The target was the response regulator FixJ from Zetaproteobacteria, possibly a single domain of it: MMFHVVDDSEMLREMLVDMIEIYDCNVMTFASASEYLEYVRSDAFKAPSAVLTDVHMPQMSGYEMMEQVLAIDPSIRFAILSGEPDIPARYQDKVCLFLGKPYTGDQIQNMIYIFKQCELNSASPATGEHRLCDRSMFNLPSSCSCPKDACN

The starting design was a 94-residue minibinder: MSEEEIEELFELIEKALRKLAEKYGEIGKKLLIYFKILKYYYAESKGDNEEPIEKILKKYEEIIEFLENNPEDAEEEIIKKAKELEEEVEKIFS

Co-folded model of the target and the binder:
Amino acid sequence: MMFHVVDDSEMLREMLVDMIEIYDCNVMTFASASEYLEYVRSDAFKAPSAVLTDVHMPQMSGYEMMEQVLAIDPSIRFAILSGEPDIPARYQDKVCLFLGKPYTGDQIQNMIYIFKQCELNSASPATGEHRLCDRSMFNLPSSCSCPKDACN
Amino acid sequence: MSEEEIEELFELIEKALRKLAEKYGEIGKKLLIYFKILKYYYAESKGDNEEPIEKILKKYEEIIEFLENNPEDAEEEIIKKAKELEEEVEKIFS
């Protein structure tokens, strides 16, 4: 599995890389939204299992970046990393996960597990074996549903 | 402890935890993840939490020594100690 991490803090990028690699997943990192969008628009782009992005980045927020990426490939899954307690209402139906800082070890483990299940469900939609995604620890309103069919 | 000594201790413990993660599966991976979170928050605090951090690092050393001396018998005790460490880390940085 491949994750893409977009965060303007080198320290946060390195922490997320280390945590993702502990679970034997691959990761690419990007220091800005514009850097990631250049990659997404390039011939080298390969879609990840999920994108993990910070909200507050210079020049373009993670939410604005997410909207542009989803306009190119609406199947891409997003986890939003935020210091704010709540996700803005207009983005609730576009994100798979919302993680508040500071992160817990259980949140990171469960995030990886959920995206592994989403990947498996997408690869085998005809099998009828579809695991429910428990998002209760990810700071989303209880009324919020997963935007991707494989996560439901 | 000096900042340099704390940083050296972080590196020694991380090396040992990577070894334990290979041997003890899920519990070893959890200990390593909690340690990486602790390392991140220590760097963010810029030394404001040195005394609580030193106590947690000593508890990690105790867990590592316990596992090295009792590799076969201790899974339930290790799970308990790992949960206690997670709670202590969260309290420091909540």
């Amino acid at each position: 599995m491949m994750f893409h991490v977009v965060d303007d803090s080198e320290m946060l990028r390195e922490m997320l890389v280390d945590m993702i690699e502990i679970y034997d997943c691959n990761v690419m990192t990007f220091a800005s939204a514009s850097e990631y969008l250049e990659y997404v628009r390039s011939d080298a782009f390969k879609a990840p299992s999920a994108v993990l992005t910070d909200v507050h980045m210079p020049q373009m927020s993670g939410y604005e970046m997410m909207e542009q990426v989803l306009a190119i490939d609406p199947s891409i899954r997003f986890a939003i990393l935020s210091g704010e307690p709540d996700i803005p209402a207009r983005y609730q139906d576009k994100v798979c996960l919302f993680l508040g800082k500071p992160y817990t070890g259980d949140q990171i483990q469960n995030m990886i597990y959920i995206f592994k299940q989403c990947e498996l469900n997408s690869a085998s939609p005809a099998t009828g074996e579809h695991r429910l995604c428990d998002r209760s620890m990810f700071n989303l309103p209880s009324s919020c549903s997963c935007p991707k069919d494989a996560c439901n | 402890m000096s900042e340099e000594e704390i940083e050296e201790l972080f590196e020694l413990i991380e090396k040992a935890l990577r070894k334990l993660a290979e041997k003890y599966g899920e519990i070893g991976k959890k200990l390593l993840i909690y340690f990486k979170i602790l390392k991140y928050y220590y760097a963010e605090s810029k030394g404001d939490n040195e005394e609580p951090i030193e106590k947690i690092l000593k508890k990690y050393e105790e867990i590592i020594e316990f596992l090295e001396n009792n590799p076969e018998d201790a899974e339930e005790e290790i799970i308990k100690k790992a949960k206690e460490l997670e709670e202590e880390v969260e309290k420091i940085f909540s």

The site on the target combined a largely nonpolar helical face (Met11, Met15, Met19, Ile22 and Tyr23), bordered by acidic Asp18 and Asp24, with a loop and helix running from Pro102 to Ile112. The binder laid its second helix across this surface, with its fourth helix alongside. All structures and binding outcomes were computed predictions rather than measurements. Each mutant was made from, and compared with, the best binder so far, called the parent.

## Mutant 1

The changes were p.Ile37Lys and p.Tyr40Phe. Ile37 had rested on target Met19 and Thr104, and Tyr40 on target Met11, Leu12 and Met15. The predicted verdict was reduced binding, and the parent was kept. The mutant could not be placed reliably, perhaps because lysine brought a charge onto a nonpolar surface, although the changes were not separated.

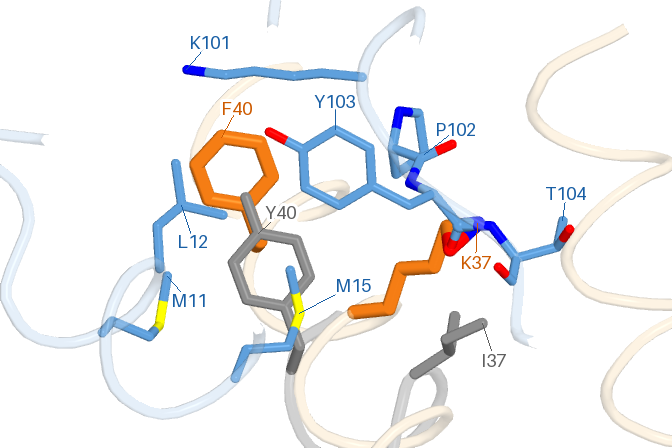
Changes p.Ile37Lys and p.Tyr40Phe near target Met11, Met15 and Thr104, with old side chains gray, new ones orange and target residues blue. In every panel, a dashed line is a polar contact in that particular model; the description keeps to bonds found in a majority of the models.

## Mutant 2

Here p.Tyr40Phe accompanied p.Lys29Met and p.Tyr41Phe. Lys29 had formed a salt bridge with target Asp24, and Tyr41 a hydrogen bond to the backbone of target Tyr103. Modelled engagement of the target fell below the parent's. No dependable arrangement emerged. Each change removed a polar group, and any of those losses might have mattered.

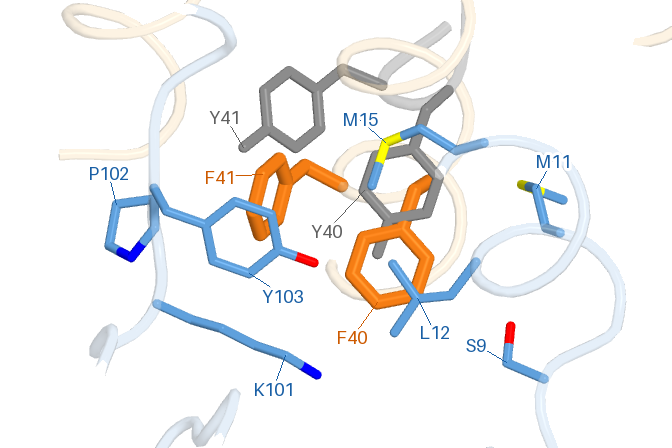
Changes p.Tyr40Phe and p.Tyr41Phe near target Met11, Pro102 and Tyr103.

## Mutant 3

The changes p.Glu26Asp and p.Lys30Pro replaced residues that had only grazed target Gln109 and its neighbours. They left the predicted hold on the target tighter, and this mutant became the parent. Asp26 made no lasting contact, whereas Pro30 settled against target Gln109, a possible source of the gain.

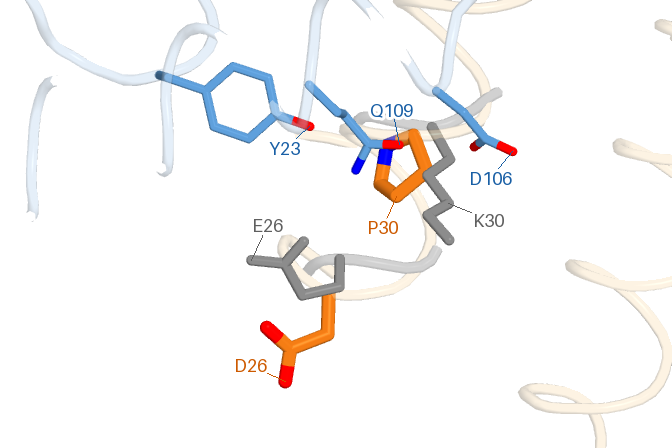
Changes p.Glu26Asp and p.Lys30Pro near target Tyr23, Asp106 and Gln109.

## Mutant 4

Next came p.Leu32Thr and p.Ile37Met. Leu32 had leaned on target Ile22, and Ile37 in this parent on target Met15, Met19 and Thr104. The computed verdict was greatly reduced binding, and the pair was dropped. With no reliable complex, there were no contacts to explain the loss.

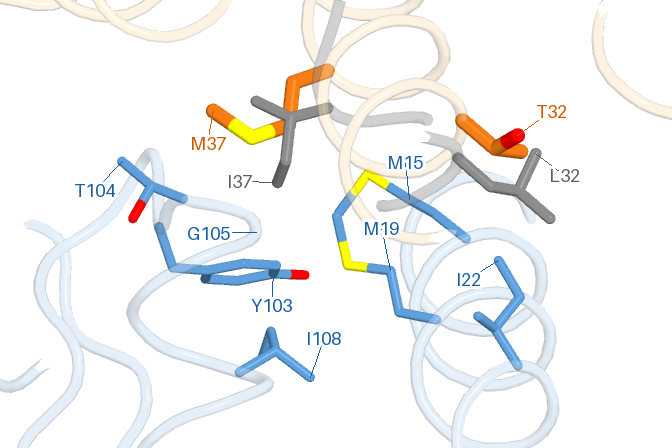
Changes p.Leu32Thr and p.Ile37Met near target Met19, Ile22 and Thr104.

## Mutant 5

This mutant combined p.Ile33Leu and p.Glu90Asp. Ile33 had touched target Met19, Tyr23 and Gly105, while Glu90 had brushed target Pro102 and Thr104. Predicted engagement was comparable, so the parent stayed. Leu33 additionally reached target Ile108 and Gln109, and Asp90 hydrogen-bonded to the target backbone at Gly105 and Asp106. Losses elsewhere, including a salt bridge from binder Arg18 to target Asp18, may have offset these gains.

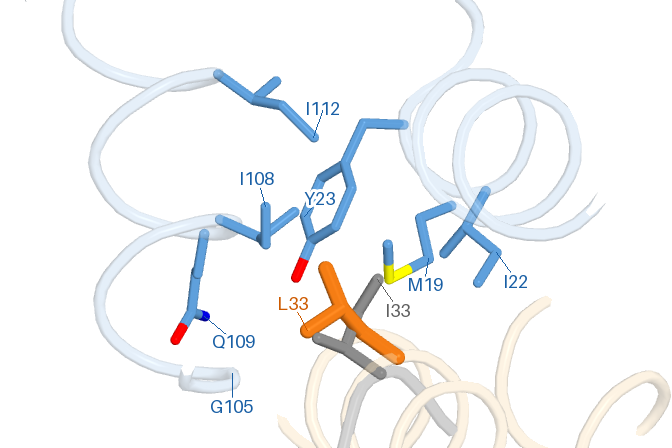
Change p.Ile33Leu near target Met19, Tyr23, Ile108 and Gln109.

## Mutant 6

The change p.Ile37Glu was paired with p.Glu86Lys. Ile37 had lain against target Met15 and Met19, and Glu86 had bonded to the backbone of target Gly105, near the like charge of target Asp106. The modelled hold was looser than the parent's. Lys86 formed a salt bridge with that aspartate, but Glu37 lost both methionines, suggesting that charge was a poor substitute for nonpolar packing at position 37.

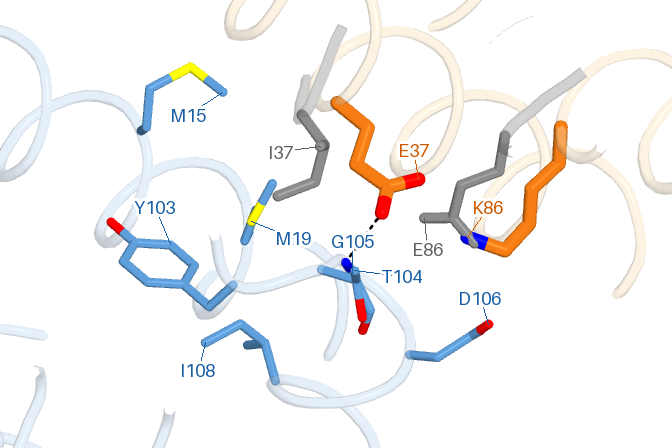
Changes p.Ile37Glu and p.Glu86Lys near target Met15, Met19 and Asp106.

## Mutant 7

The changes were p.Leu32Thr, p.Ile33Leu and p.Lys36Val. Leu32 and Ile33 had covered the target's nonpolar face, and Lys36 had formed a salt bridge with target Asp18. The predicted verdict was essentially unchanged binding, and the parent remained. All three positions kept their packing partners, but the salt bridge disappeared, as did contacts from binder Ile37 and Tyr41 to the target loop. That bridge therefore seemed dispensable.

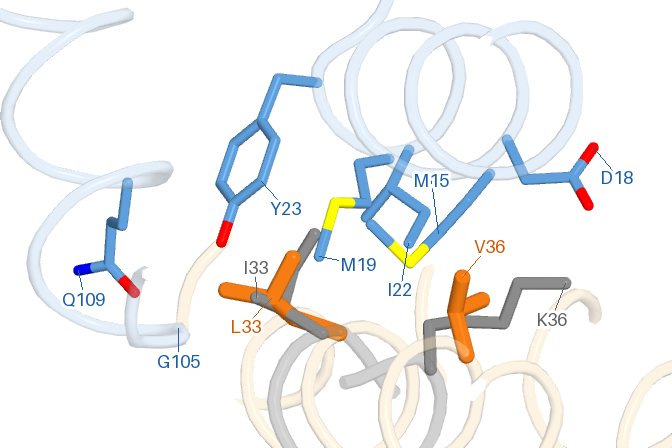
Changes p.Ile33Leu and p.Lys36Val near target Asp18, Met19 and Tyr23.

## Mutant 8

This mutant carried p.Ala21Phe, p.Ile37Met and p.Phe93Val. Of the old residues, only Ile37 had touched the target consistently. Computed engagement was reduced, and the parent was retained. Met37 reached target Met19 and Thr104 but not Met15, while binder Tyr34 and Tyr41 lost hydrogen bonds to the target. These losses plausibly contributed, though no single change could be blamed.

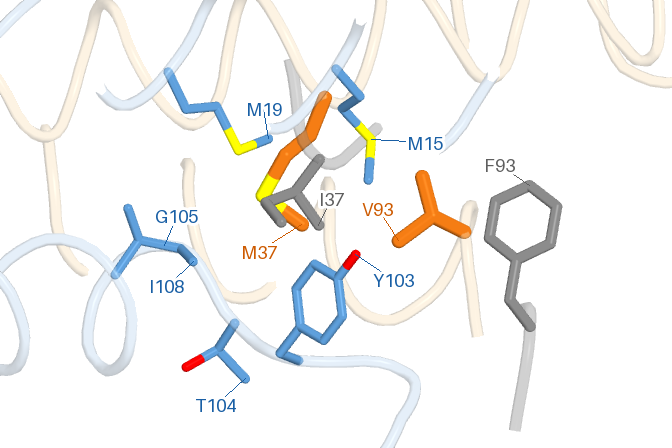
Changes p.Ile37Met and p.Phe93Val near target Met15, Met19 and Thr104.

## Mutant 9

Next were p.Pro30Ala and p.Glu86Arg. Pro30 had rested on target Gln109, and Glu86 had met target Thr104 and the Gly105 backbone. The pair left the predicted hold far looser than the parent's. The binder's placement was uncertain and the cause unclear, but a positive charge near target Asp106 apparently did not guarantee a benefit.

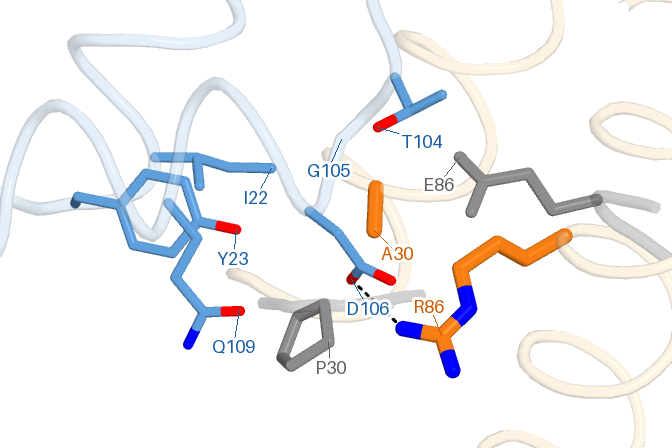
Changes p.Pro30Ala and p.Glu86Arg near target Thr104, Asp106 and Gln109.

## Mutant 10

Here p.Pro30Ser joined p.Ile33Leu and p.Lys36Val. The old residues had touched the target at Gln109, the patch around Met19, and Asp18, respectively. The modelled verdict was greatly improved binding, and all three changes were carried forward.

Ser30 hydrogen-bonded to target Gln109, Leu33 added target Ile22 and Gln109, and Val36 reached target Met19. Binder Lys39 took over the salt bridge to target Asp18. Because mutant 7 had shared Leu33 and Val36, the difference probably lay in gaining Ser30, keeping Leu32, or both.

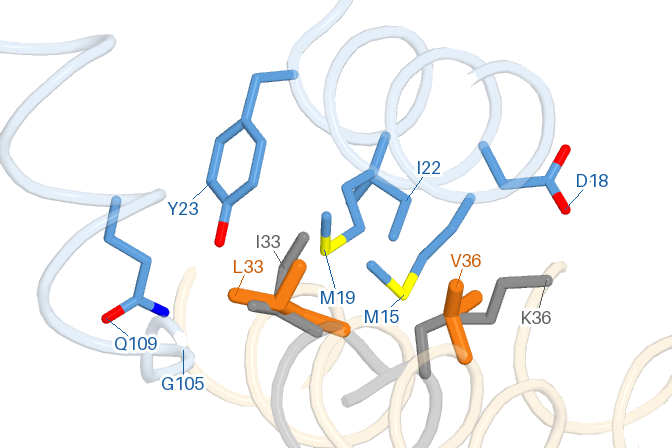
Changes p.Ile33Leu and p.Lys36Val near target Asp18, Met19, Ile22 and Gln109.

## Mutant 11

The changes were p.Tyr34His and p.Glu90Asp. Tyr34 had touched target Gly105 and hydrogen-bonded to the backbone and side chain of target Asp106, whose charge lay near binder Glu90. Predicted engagement was about equal, so the parent stood. His34 kept the glycine contact without those bonds, while Asp90 met target Thr104, possibly an even exchange.

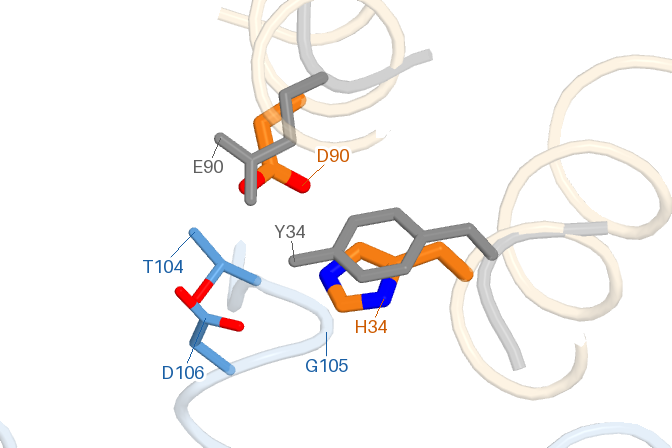
Changes p.Tyr34His and p.Glu90Asp near target Thr104, Gly105 and Asp106.

## Mutant 12

The same p.Tyr34His and p.Glu90Asp now came with p.Ile37Met. In the parent, Ile37 had touched only target Met19. The computed hold was tighter, making this the new parent.

Met37 spanned target Met19, Thr104 and Gly105. His34 hydrogen-bonded to target Asp106, and Asp90 to the backbone of target Gly105. Comparison with mutant 11 isolated the methionine, whose longer, flexible side chain likely bridged the two halves of the site. Its presence in mutants 4 and 8 suggested that this benefit depended on the surrounding residues.

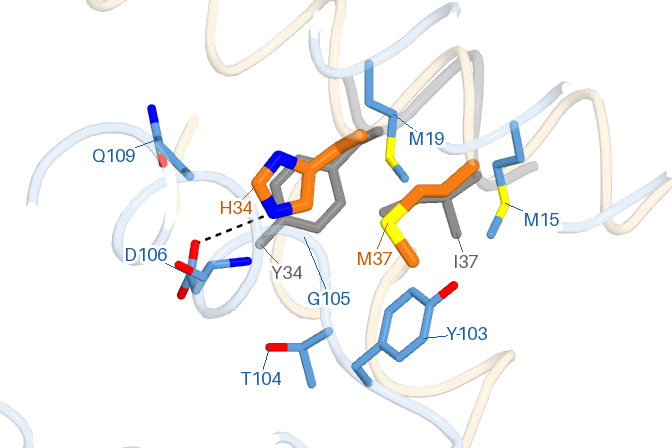
Changes p.Tyr34His and p.Ile37Met near target Met19, Thr104, Gly105 and Asp106.

## Mutant 13

The changes p.Ile6Tyr, p.Lys59Glu and p.Glu75Ile fell in the first, third and fourth helices, at residues without lasting target contacts. The predicted verdict was about the same binding, and the parent was kept. The new side chains also stayed clear of the target, which probably explained the result.

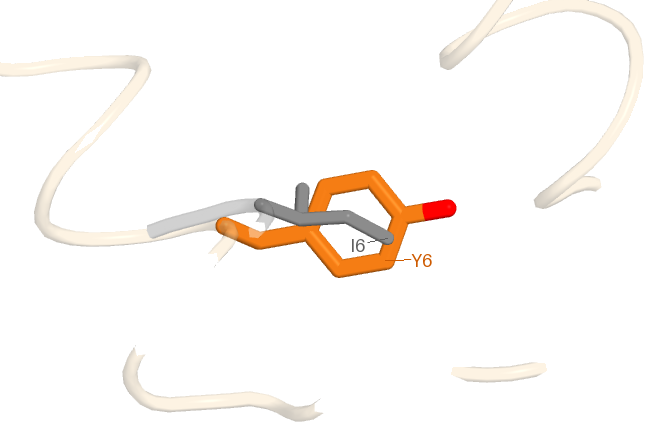
Change p.Ile6Tyr, with no target residue near enough to be drawn.

## Mutant 14

This mutant combined p.Lys29Tyr, p.Asp90Ser and p.Ser94Ile. Lys29 had paired with target Asp24, Asp90 had held target Thr104 and Gly105, and Ser94 had skimmed target Pro102. Modelled engagement fell far below the parent's. Tyr29 still lay on target Ile22 and Tyr23 but lacked the salt bridge, and Ser90 lost steady contact. Binder Ser30 and His34 also lost hydrogen bonding. New packing of Ile94 on target Pro102 apparently could not repay these polar losses.

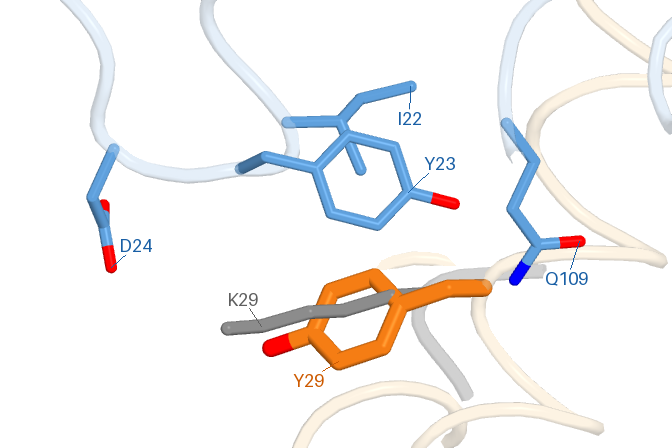
Change p.Lys29Tyr near target Ile22, Tyr23 and Asp24.

## Mutant 15

The changes were p.Ile6Tyr and p.Phe93Val. Ile6 had been away from the interface, and Phe93 had scarcely reached target Pro102. They left the predicted hold tighter, and both were kept. Tyr6 remained distant, and Val93 only brushed the target loop. However, binder Met37 gained target Met15 and Tyr103, and binder Asp90 bonded to the backbone of target Asp106. The smaller valine may have allowed closer seating, although it was never tested alone.

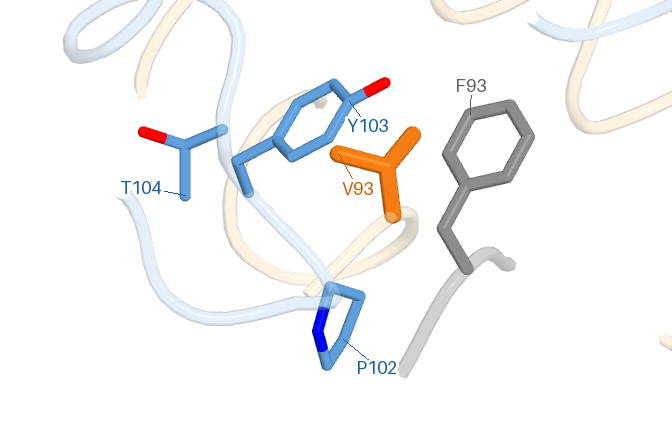
Change p.Phe93Val near target Pro102, Tyr103 and Thr104.

## The resulting design

Mutant 15 was the best overall, with a confidently modelled interface and far better predicted binding than the start: MSEEEYEELFELIEKALRKLAEKYGDIGKSLLLHFVMLKYYYAESKGDNEEPIEKILKKYEEIIEFLENNPEDAEEEIIKKAKELEEEVDKIVS

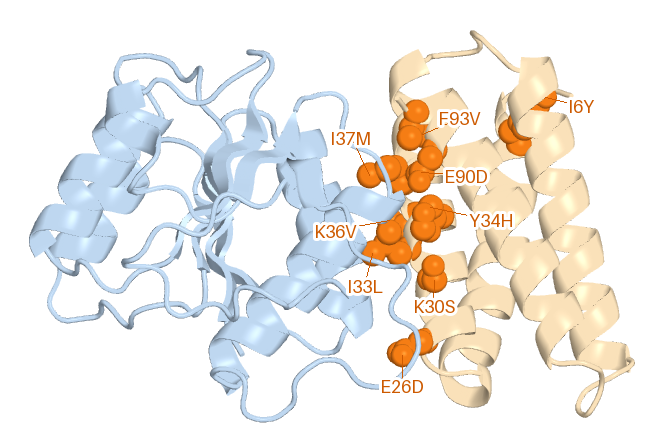
The final complex, with the target pale blue, the binder pale orange and side chains that differ from the start as orange spheres.

The predictions favored a nonpolar centre on the binder's second helix: Leu32 on target Ile22, and Leu33, Val36 and a flexible Met37 around target Met19. Binder Tyr40 covered target Met11 and Met15 while hydrogen-bonding to target Asp18. Around this centre they favored polar partners: a positive Lys29 for target Asp24, a small hydrogen-bonding Ser30 for target Gln109, and histidine or tyrosine at position 34 for target Asp106. On the fourth helix, they favored acidic Asp90 against the target backbone at Gly105 and Asp106, despite the nearby like charge, and possibly a small side chain at position 93.

The mutants they disfavored included those with a charge at binder position 37, a positive residue at 86, phenylalanine at 40, serine at 90 or a replacement for Lys29. Each of these came with other changes, so they are cautions rather than isolated causes.